# Mutating a minibinder against an MHC class I-like protein

The starting design was a 90-residue minibinder that laid one strand alongside a strand of its target and rested its second helix against the target's helices. The target was an MHC class I-like antigen recognition-like domain-containing protein from Clupeocephala, possibly just one domain of it.

Target sequence: MFHLLTCFLTPFSHVSLQINTLYTTFTLSKDVALPGIYEFTALGLLDDQEIDYYNSQEQVKVPKQDWMKEKLQPDYWDKGTQSRKSKEQWFKVNVDILMQRMGHNQTG

Starting binder sequence: LFYIFLDSGGFLQLRFRSPSSPEARAAALAELSSLREAYRRLEEEVEEGGGSEGERRRAMVLEVIVTFFEQMIVFLMEEDDELLEFLRSQ

Backbone model:
């Protein structure tokens, strides 16, 4: 479905710099053996820019922007790494439970 | 607040949008509380034998969401709140 409203270009589209949206996208792919596809990932996005990333292979939260690396202290990255490790384990446990409760039927 | 996708192949995706203000945080918490109440109502209906197969599946999915993911979402809000405050101070 398209809303045929493309961009309405206004004549005074001045830069209005605000922190508008912060997303974190978690993925878990159980029993996947594909190159470049990790069992668990977490990707952070700020206003459509990737800012941090974690995967189950490297098990470390890394910056995706130089300004993130420069502005945030090493303590932030260490705590972030531990937080993502905990969430990885949490997702693995809970996805197993969810699949067991839904595992005999297709779901959308 | 969040979106969950799960397929039959064991792929799970959760996309979480962090509240950017105290008002948005309050709204997100209210939405989570409303989801918890909806689960309670559906669970009571299924236990009373009034549920179709589709309703039972939905109740099972909601149970996982409410019971297991709620605490994780609250912790994510707290972590993201700290990050947003820091970035706002720059």
């Amino acid at each position: 479905m398209f809303h045929l409203l493309t961009c309405f270009l206004t004549p005074f589209s001045h830069v209005s710099l605000q922190i508008n949206t912060l997303y974190t996208t978690f993925t878990l792919s159980k029993d996947v053996a594909l190159p470049g596809i990790y069992e668990f990932t977490a990707l952070g996005l700020l206003d459509d820019q990737e800012i941090d990333y974690y995967n189950s292979q490297e098990q470390v939260k890394v910056p995706k922007q130089d300004w993130m690396k420069e502005k945030l202290q090493p303590d932030y990255w260490d705590k972030g790494t531990q937080s993502r490790k905990s969430k990885e384990q949490w997702f693995k446990v809970n996805v197993d439970i969810l699949m067991q409760r839904m595992g005999h039927n297709q779901t959308g | 607040l969040f979106y969950i996708f799960l397929d039959s192949g064991g792929f799970l995706q959760l996309r979480f949008r962090s509240p950017s203000s105290p008002e948005a945080r309050a709204a997100a918490l209210a939405e989570l509380s409303s989801l918890r109440e909806a689960y309670r109502r559906l669970e009571e209906e299924v236990e009373e034998g009034g549920g179709s197969e589709g309703e039972r599946r939905r109740a099972m999915v909601l149970e996982v969401i409410v019971t297991f993911f709620e605490q994780m979402i609250v912790f994510l809000m707290e972590e993201d709140d700290e990050l947003l405050e820091f970035l706002r101070s720059q």

Binder Leu12, Leu14, Phe16 and Ser18 made backbone hydrogen bonds with target Leu28, Phe26, Thr24 and Leu22, respectively. The binder's helix covered target Trp90, Phe91 and Leu98, and its Glu63 and Glu79 formed salt bridges.

Every structure and binding outcome described here was computed rather than measured. Each variant was made from, and compared with, the best design so far, called the reference.

## Q13S and D80N

Binder Gln13, in the pairing strand, lay against target Thr25, and helical Asp80 against target Leu22. The variant came out ahead in the prediction and became the reference. Ser13 only grazed the target, while Asn80 kept the old contact and added a hydrogen bond to target Thr24. A neutral amide may suit this partly nonpolar site, though neither mutation was tested alone.

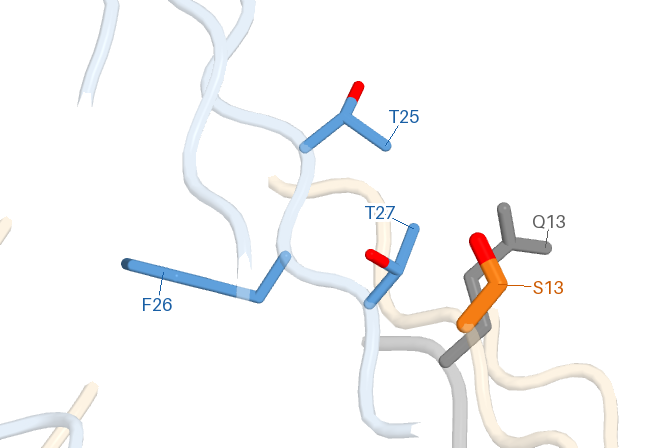
Q13S beside target Thr25, Phe26 and Thr27, with the old side chain gray, the new one orange and target residues blue. In every panel, a dashed line is a polar contact in that particular model; the discussion ignores those that don't recur across predictions.

## Y3V, L35I and V61I

Binder Tyr3 and Leu35 had no steady target contact, while Val61 touched target Arg101 and Met102. This combination ranked lower and was dropped. Ile61 kept the same partners, but binder Val64 lost target Ile97 and binder Leu12 lost target Phe91, suggesting disturbed hydrophobic packing.

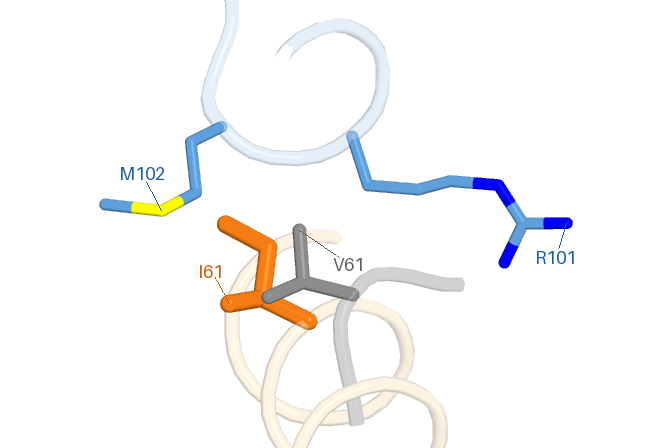
V61I beside target Arg101 and Met102.

## Y3L, L35I and N80Y

Binder Tyr3 and Leu35 were mutated again, now with Asn80, which met target Leu22 and Thr24. The variant scored below the reference. Leu3 reached target Thr6, and Tyr80 exchanged the hydrogen bond to target Thr24 for bonds to Asp52 and Arg84. The binder shifted, perhaps to accommodate the ring, and lost hydrophobic contacts elsewhere.

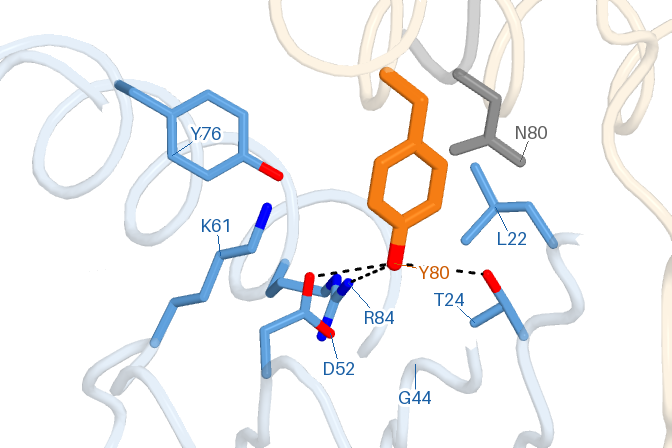
N80Y among target Leu22, Thr24, Asp52 and Arg84.

## L6I and R17P

Binder Leu6 touched target Met99, and Arg17 lay across target Thr21 and Tyr23. The pair was predicted to be strongly deleterious, and the binder could not be placed reliably. Proline lacks a backbone amide hydrogen and fits strands poorly, so it plausibly disrupted the pairing.

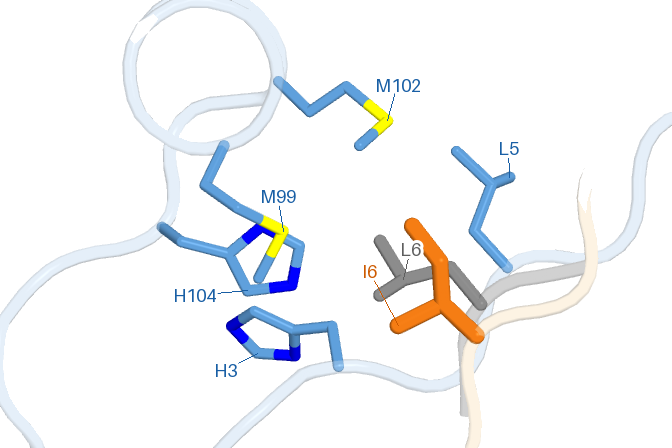
L6I near target Met99, Met102 and His104.

## L14V, V61Y and F75A

Binder Leu14 contacted target Phe91, Val61 met target Arg101 and Met102, and Phe75 brushed target Lys87. The variant ranked about level with the reference, which was retained. Val14 preserved the backbone pairing and the contact with target Phe91, Tyr61 kept only target Met102, and Ala75 had no steady partner. The intact strand may explain the tolerance.

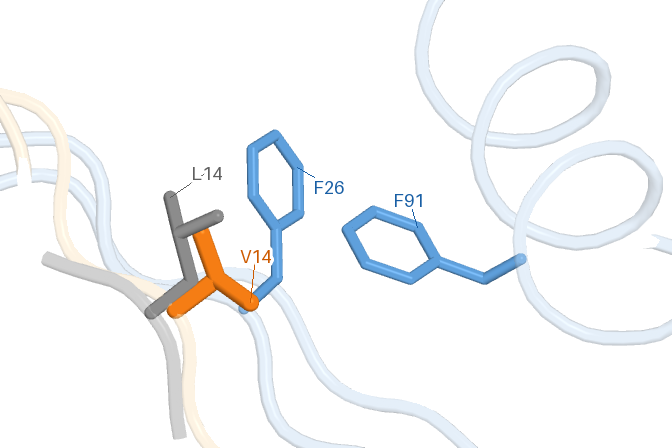
L14V beside target Phe26 and Phe91.

## F75L and L84K

In the binder's second helix, Phe75 lightly touched target Lys87 and Leu84 rested on target Leu22. These mutations came out behind. Leu75 made no steady contact, while Lys84 still reached target Leu22. A charge beside that leucine may have been costly, but the contacts changed too little to say.

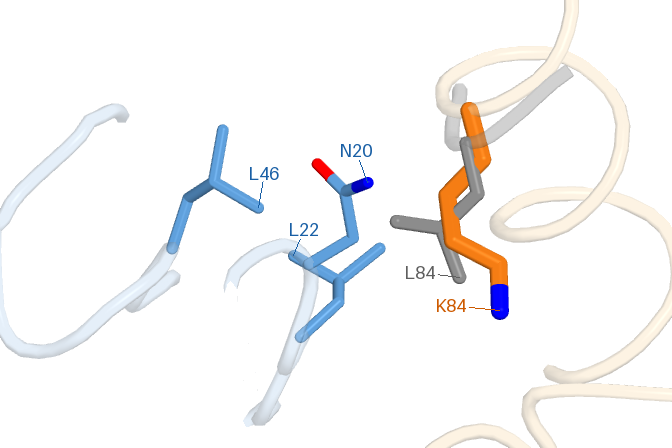
L84K near target Asn20, Leu22 and Leu46.

## L12G, S20V and F68M

Binder Leu12 touched target Phe91 and Val95, Ser20 skimmed target Ile19 and Asn20, and Phe68 met target Trp90, Phe91 and Asn94. The variant ranked higher, and all three mutations were carried forward.

Gly12 gave up its side-chain contacts but stayed paired with target Leu28, and Val20 remained peripheral. Met68 kept its predecessor's partners and added target Leu98, which binder Leu6 also regained. Less bulk and more flexibility around target Phe91 may have let the surfaces settle together.

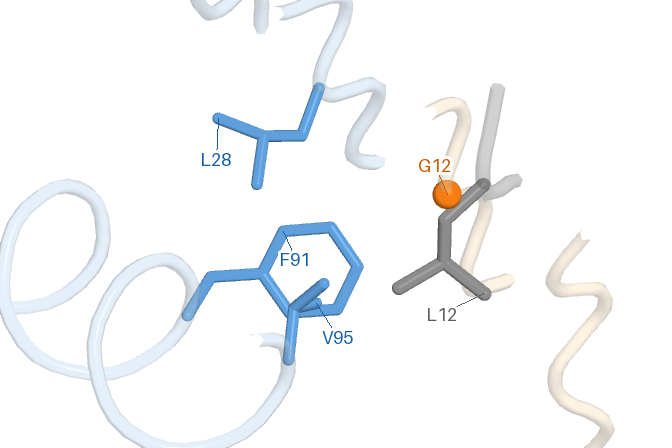
L12G beside target Leu28, Phe91 and Val95.

## S8N, L14I and L87M

Binder Ser8 grazed target Met99 and His104, Leu14 now nestled among target Phe26, Trp90 and Phe91, and Leu87 touched target Ile19. The prediction put this variant behind. Asn8 had no steady partner, and Met87 moved to target Trp67. Ile14 stayed paired but packed only against target Phe91, so its branched shape may have filled the aromatic site less well.

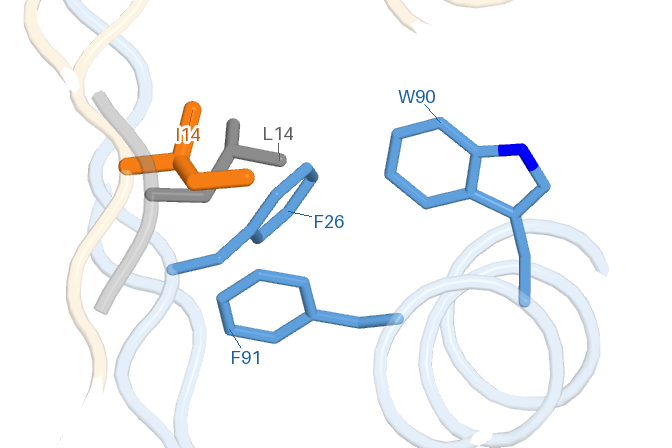
L14I among target Phe26, Trp90 and Phe91.

## F11V and R88N

Binder Phe11, in a loop, covered target Ser29 and Val32, while Arg88 just reached target Ile19. The result scored below the reference. Asn88 remained marginal, and Val11 only brushed target Leu28 and Ser29. The likely cost was losing the ring's packing without a replacement interaction in that loop.

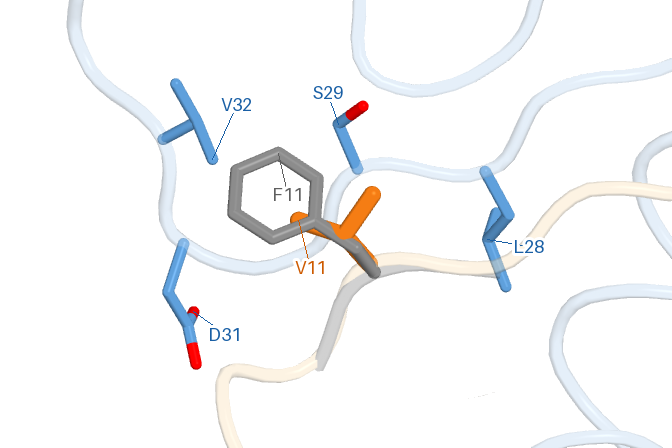
F11V near target Leu28, Ser29, Asp31 and Val32.

## S8G, F11S and A24Q

Binder Phe11, still against target Ser29 and Val32, was mutated along with Ser8, near target Met99 and His104, and Ala24, which had no steady partner. The set was predicted to be beneficial and became the reference.

Ser11 hydrogen-bonded to the backbone of target Lys30, replacing a bond from binder Gly10. Gly8 and Gln24 made glancing contacts, and binder Glu79 gained a salt bridge to target Lys61. Unlike valine, serine offers a hydroxyl, which may have compensated for the ring, possibly helped by a more flexible loop.

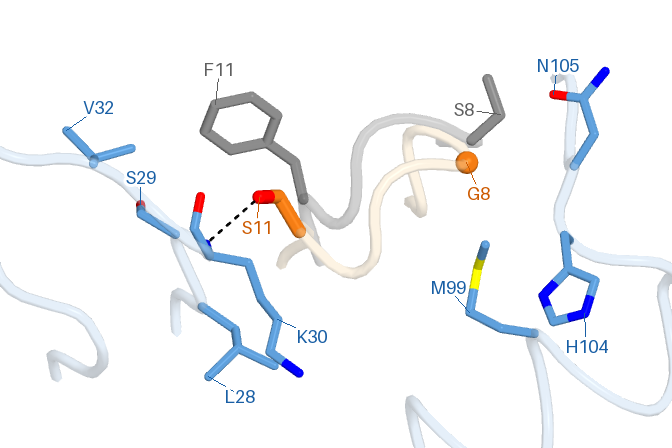
F11S and S8G with target Ser29, Lys30, Val32, Met99 and His104.

## S18V and F75S

Binder Ser18 paired with target Leu22, and Phe75 now leaned on target Lys87. The variant ranked lower. Val18 kept the pairing and Ser75 hydrogen-bonded to target Lys87, but binder Gln71, Leu76 and Asn80 all lost packing contacts. The new polar bond apparently did not make up for a more loosely seated helix.

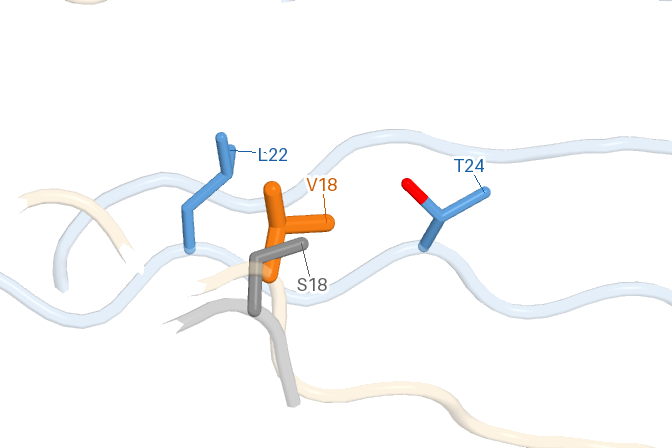
S18V beside target Leu22 and Thr24.

## Q24H, E79K and L84Y

Binder Gln24 grazed target Asn20, and Leu84 touched target Ile19 and Leu22. Binder Glu79 formed salt bridges with target Lys61 and Arg84 and a hydrogen bond with Ser83. This variant came out far behind, with no dependable binding geometry. Charge reversal beside basic residues is the likeliest cause, although the other mutations may have contributed.

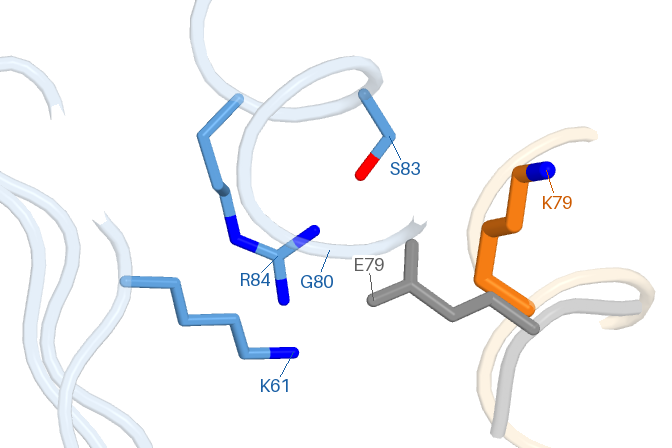
E79K among target Lys61, Gly80, Ser83 and Arg84.

## D7N and F16Q

Binder Asp7 sat in a loop without steady target contact, while Phe16 paired through its backbone with target Thr24. The variant scored far below the reference, and its placement was uncertain. Neither old side chain had a steady target partner, so the damage may have been to the binder's own fold.

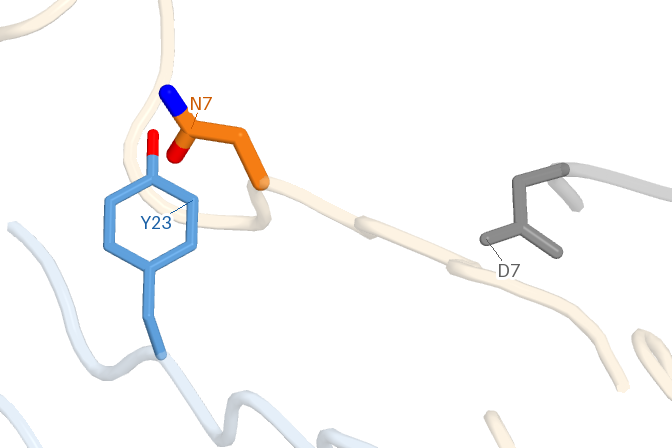
D7N, with the variant laid onto the reference pose and target Tyr23 drawn.

## L1Q and M60R

Binder Leu1 had no steady target contact, whereas Met60 lay against target Arg101 and made a backbone hydrogen bond to it. The pair scored above the reference and replaced it. Gln1 stayed out of the interface, and Arg60 kept the old interactions despite bringing like charges together. The contacts do not explain the gain.

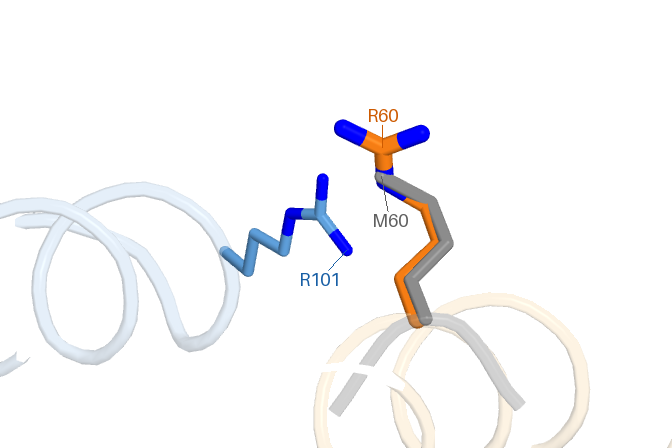
M60R beside target Arg101.

## R17Q and R57K

Binder Arg17 rested on target Tyr23, and Arg57 touched target Met102 and hydrogen-bonded to target Gln106. The mutations were predicted to be neutral and were not kept. Gln17 still met target Tyr23, suggesting that this contact needed no charge. Lys57 lost the hydrogen bond but lay against target Arg101 and Met102.

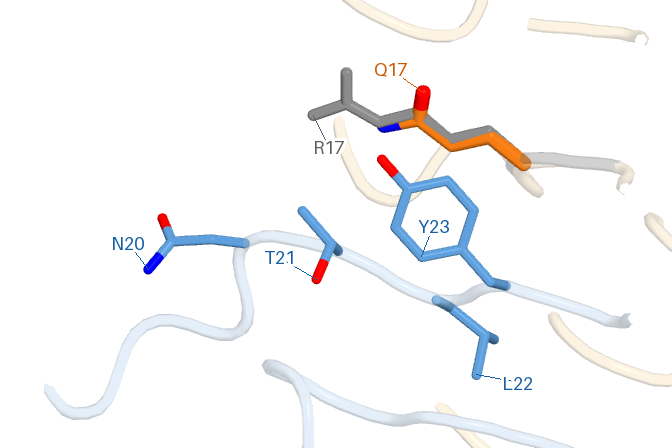
R17Q near target Thr21 and Tyr23.

## L6V, Q71D and F86Y

Binder Leu6 touched target Val95 and Leu98, Gln71 hydrogen-bonded to target Trp90, and Phe86 met target Lys71 and Leu72. The ranking was essentially unchanged, so the reference stood. Val6 contacted target Leu98 and Met99, Asp71 kept the hydrogen bond, and Tyr86 met target Trp67 and Lys71. These exchanges seem to have been roughly even.

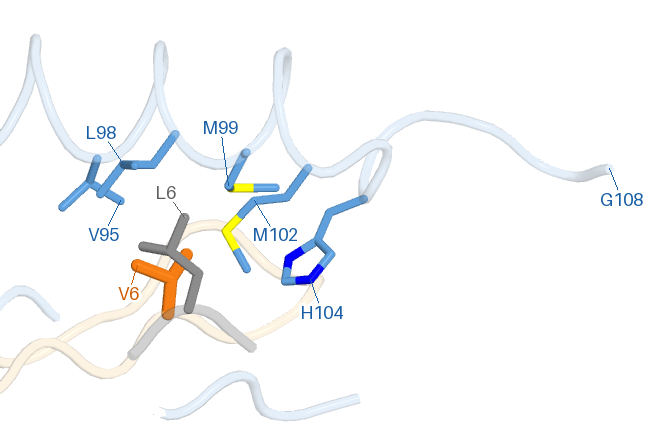
L6V near target Val95, Leu98 and Met99.

## L14R and R60K

Binder Leu14 sat among target Phe26, Trp90 and Phe91, and Arg60 lay beside target Arg101. The variant ranked far lower, and no convincing complex emerged. Burying a charge in the aromatic site probably mattered more than the conservative exchange of arginine for lysine.

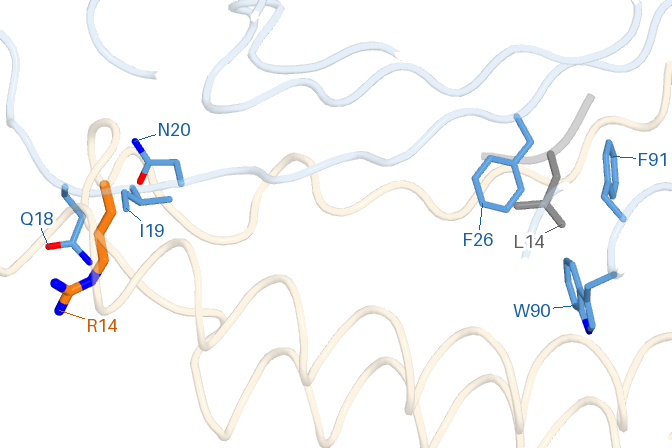
L14R, with the variant laid onto the reference pose near target Phe26, Trp90 and Phe91.

## L6V, D7N and Q71D

Binder Leu6 contacted target Val95 and Leu98, Gln71 bonded to target Trp90, and Asp7 had no steady partner. Together, the mutations were predicted to be strongly deleterious. Asp71 kept its bond, but the binder shifted, Val6 disengaged, and Leu14 lost its packing against target Phe26 and Trp90.

Because L6V and Q71D had been tolerated alongside F86Y, suspicion falls on D7N. The aspartate may have helped to shape the binder's loop.

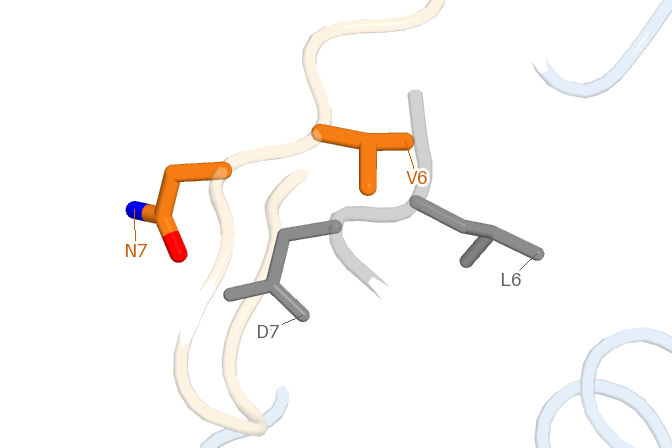
L6V and D7N, with the old binder laid onto the new pose and no target residue close enough to draw.

## D7N, F16Q and F75S

Binder Asp7 lacked a steady contact, Phe16 paired with target Thr24, and Phe75 leaned on target Lys87. The variant finished far behind the reference and could not be positioned with confidence. D7N with F16Q had already had that effect, and adding F75S did not reverse it.

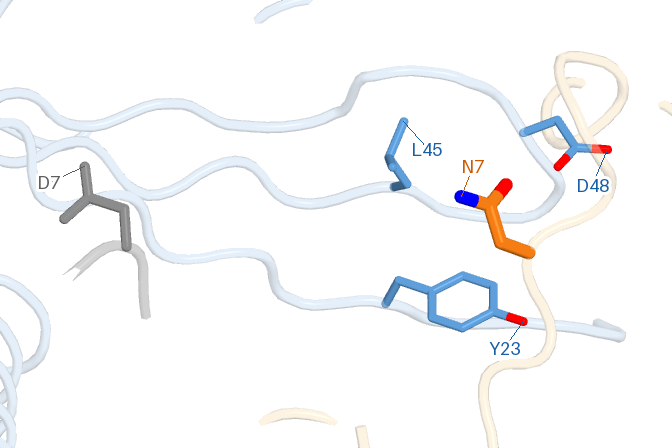
D7N, with the variant laid onto the reference pose and target Tyr23, Leu45 and Asp48 drawn.

## The final design and what the target wants

The best design was the reference established by L1Q and M60R, which also carried S8G, F11S, L12G, Q13S, S20V, A24Q, F68M and D80N. It ranked far above the start, with a confidently predicted interface.

Final binder sequence: QFYIFLDGGGSGSLRFRSPVSPEQRAAALAELSSLREAYRRLEEEVEEGGGSEGERRRARVLEVIVTMFEQMIVFLMEENDELLEFLRSQ

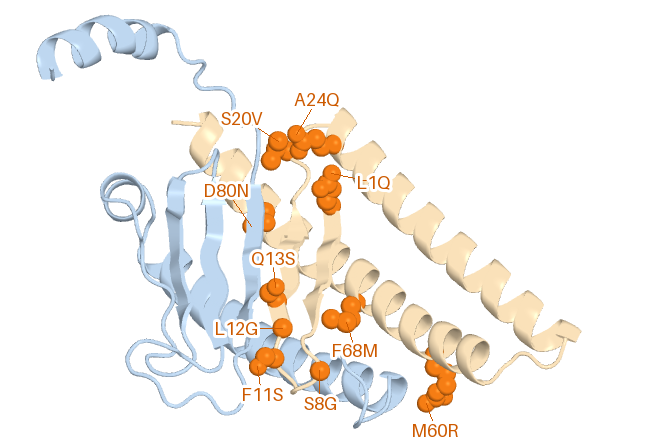
The final complex, with the target pale blue, the binder pale orange and side chains that differ from the start as orange spheres.

The predictions favor a binder whose residues 12 to 18 pair with the target strand from Leu28 to Leu22. Small residues suit binder positions 12 and 13, and serine at 11 can reach the backbone of target Lys30. Binder position 14 calls for a nonpolar side chain, preferably leucine, which joins Met68 and Met72 around target Phe26, Trp90 and Phe91.

Along the binder's helix, the favored design has nonpolar residues at 61 and 64 facing target Met102 and Leu98, and a hydrogen-bond acceptor at 71 for target Trp90. It places glutamates at 63, opposite target Arg101, and at 79, opposite target Lys61 and Arg84. A compact amide at binder position 80 and leucine at 84 cover target Leu22.

The predictions argue against proline in the binder's pairing strand, positive charge at 14 or 79, a bulky ring at 80, and the mutations D7N and F16Q. Since mutations always came in groups, these preferences remain inferences about predicted binding.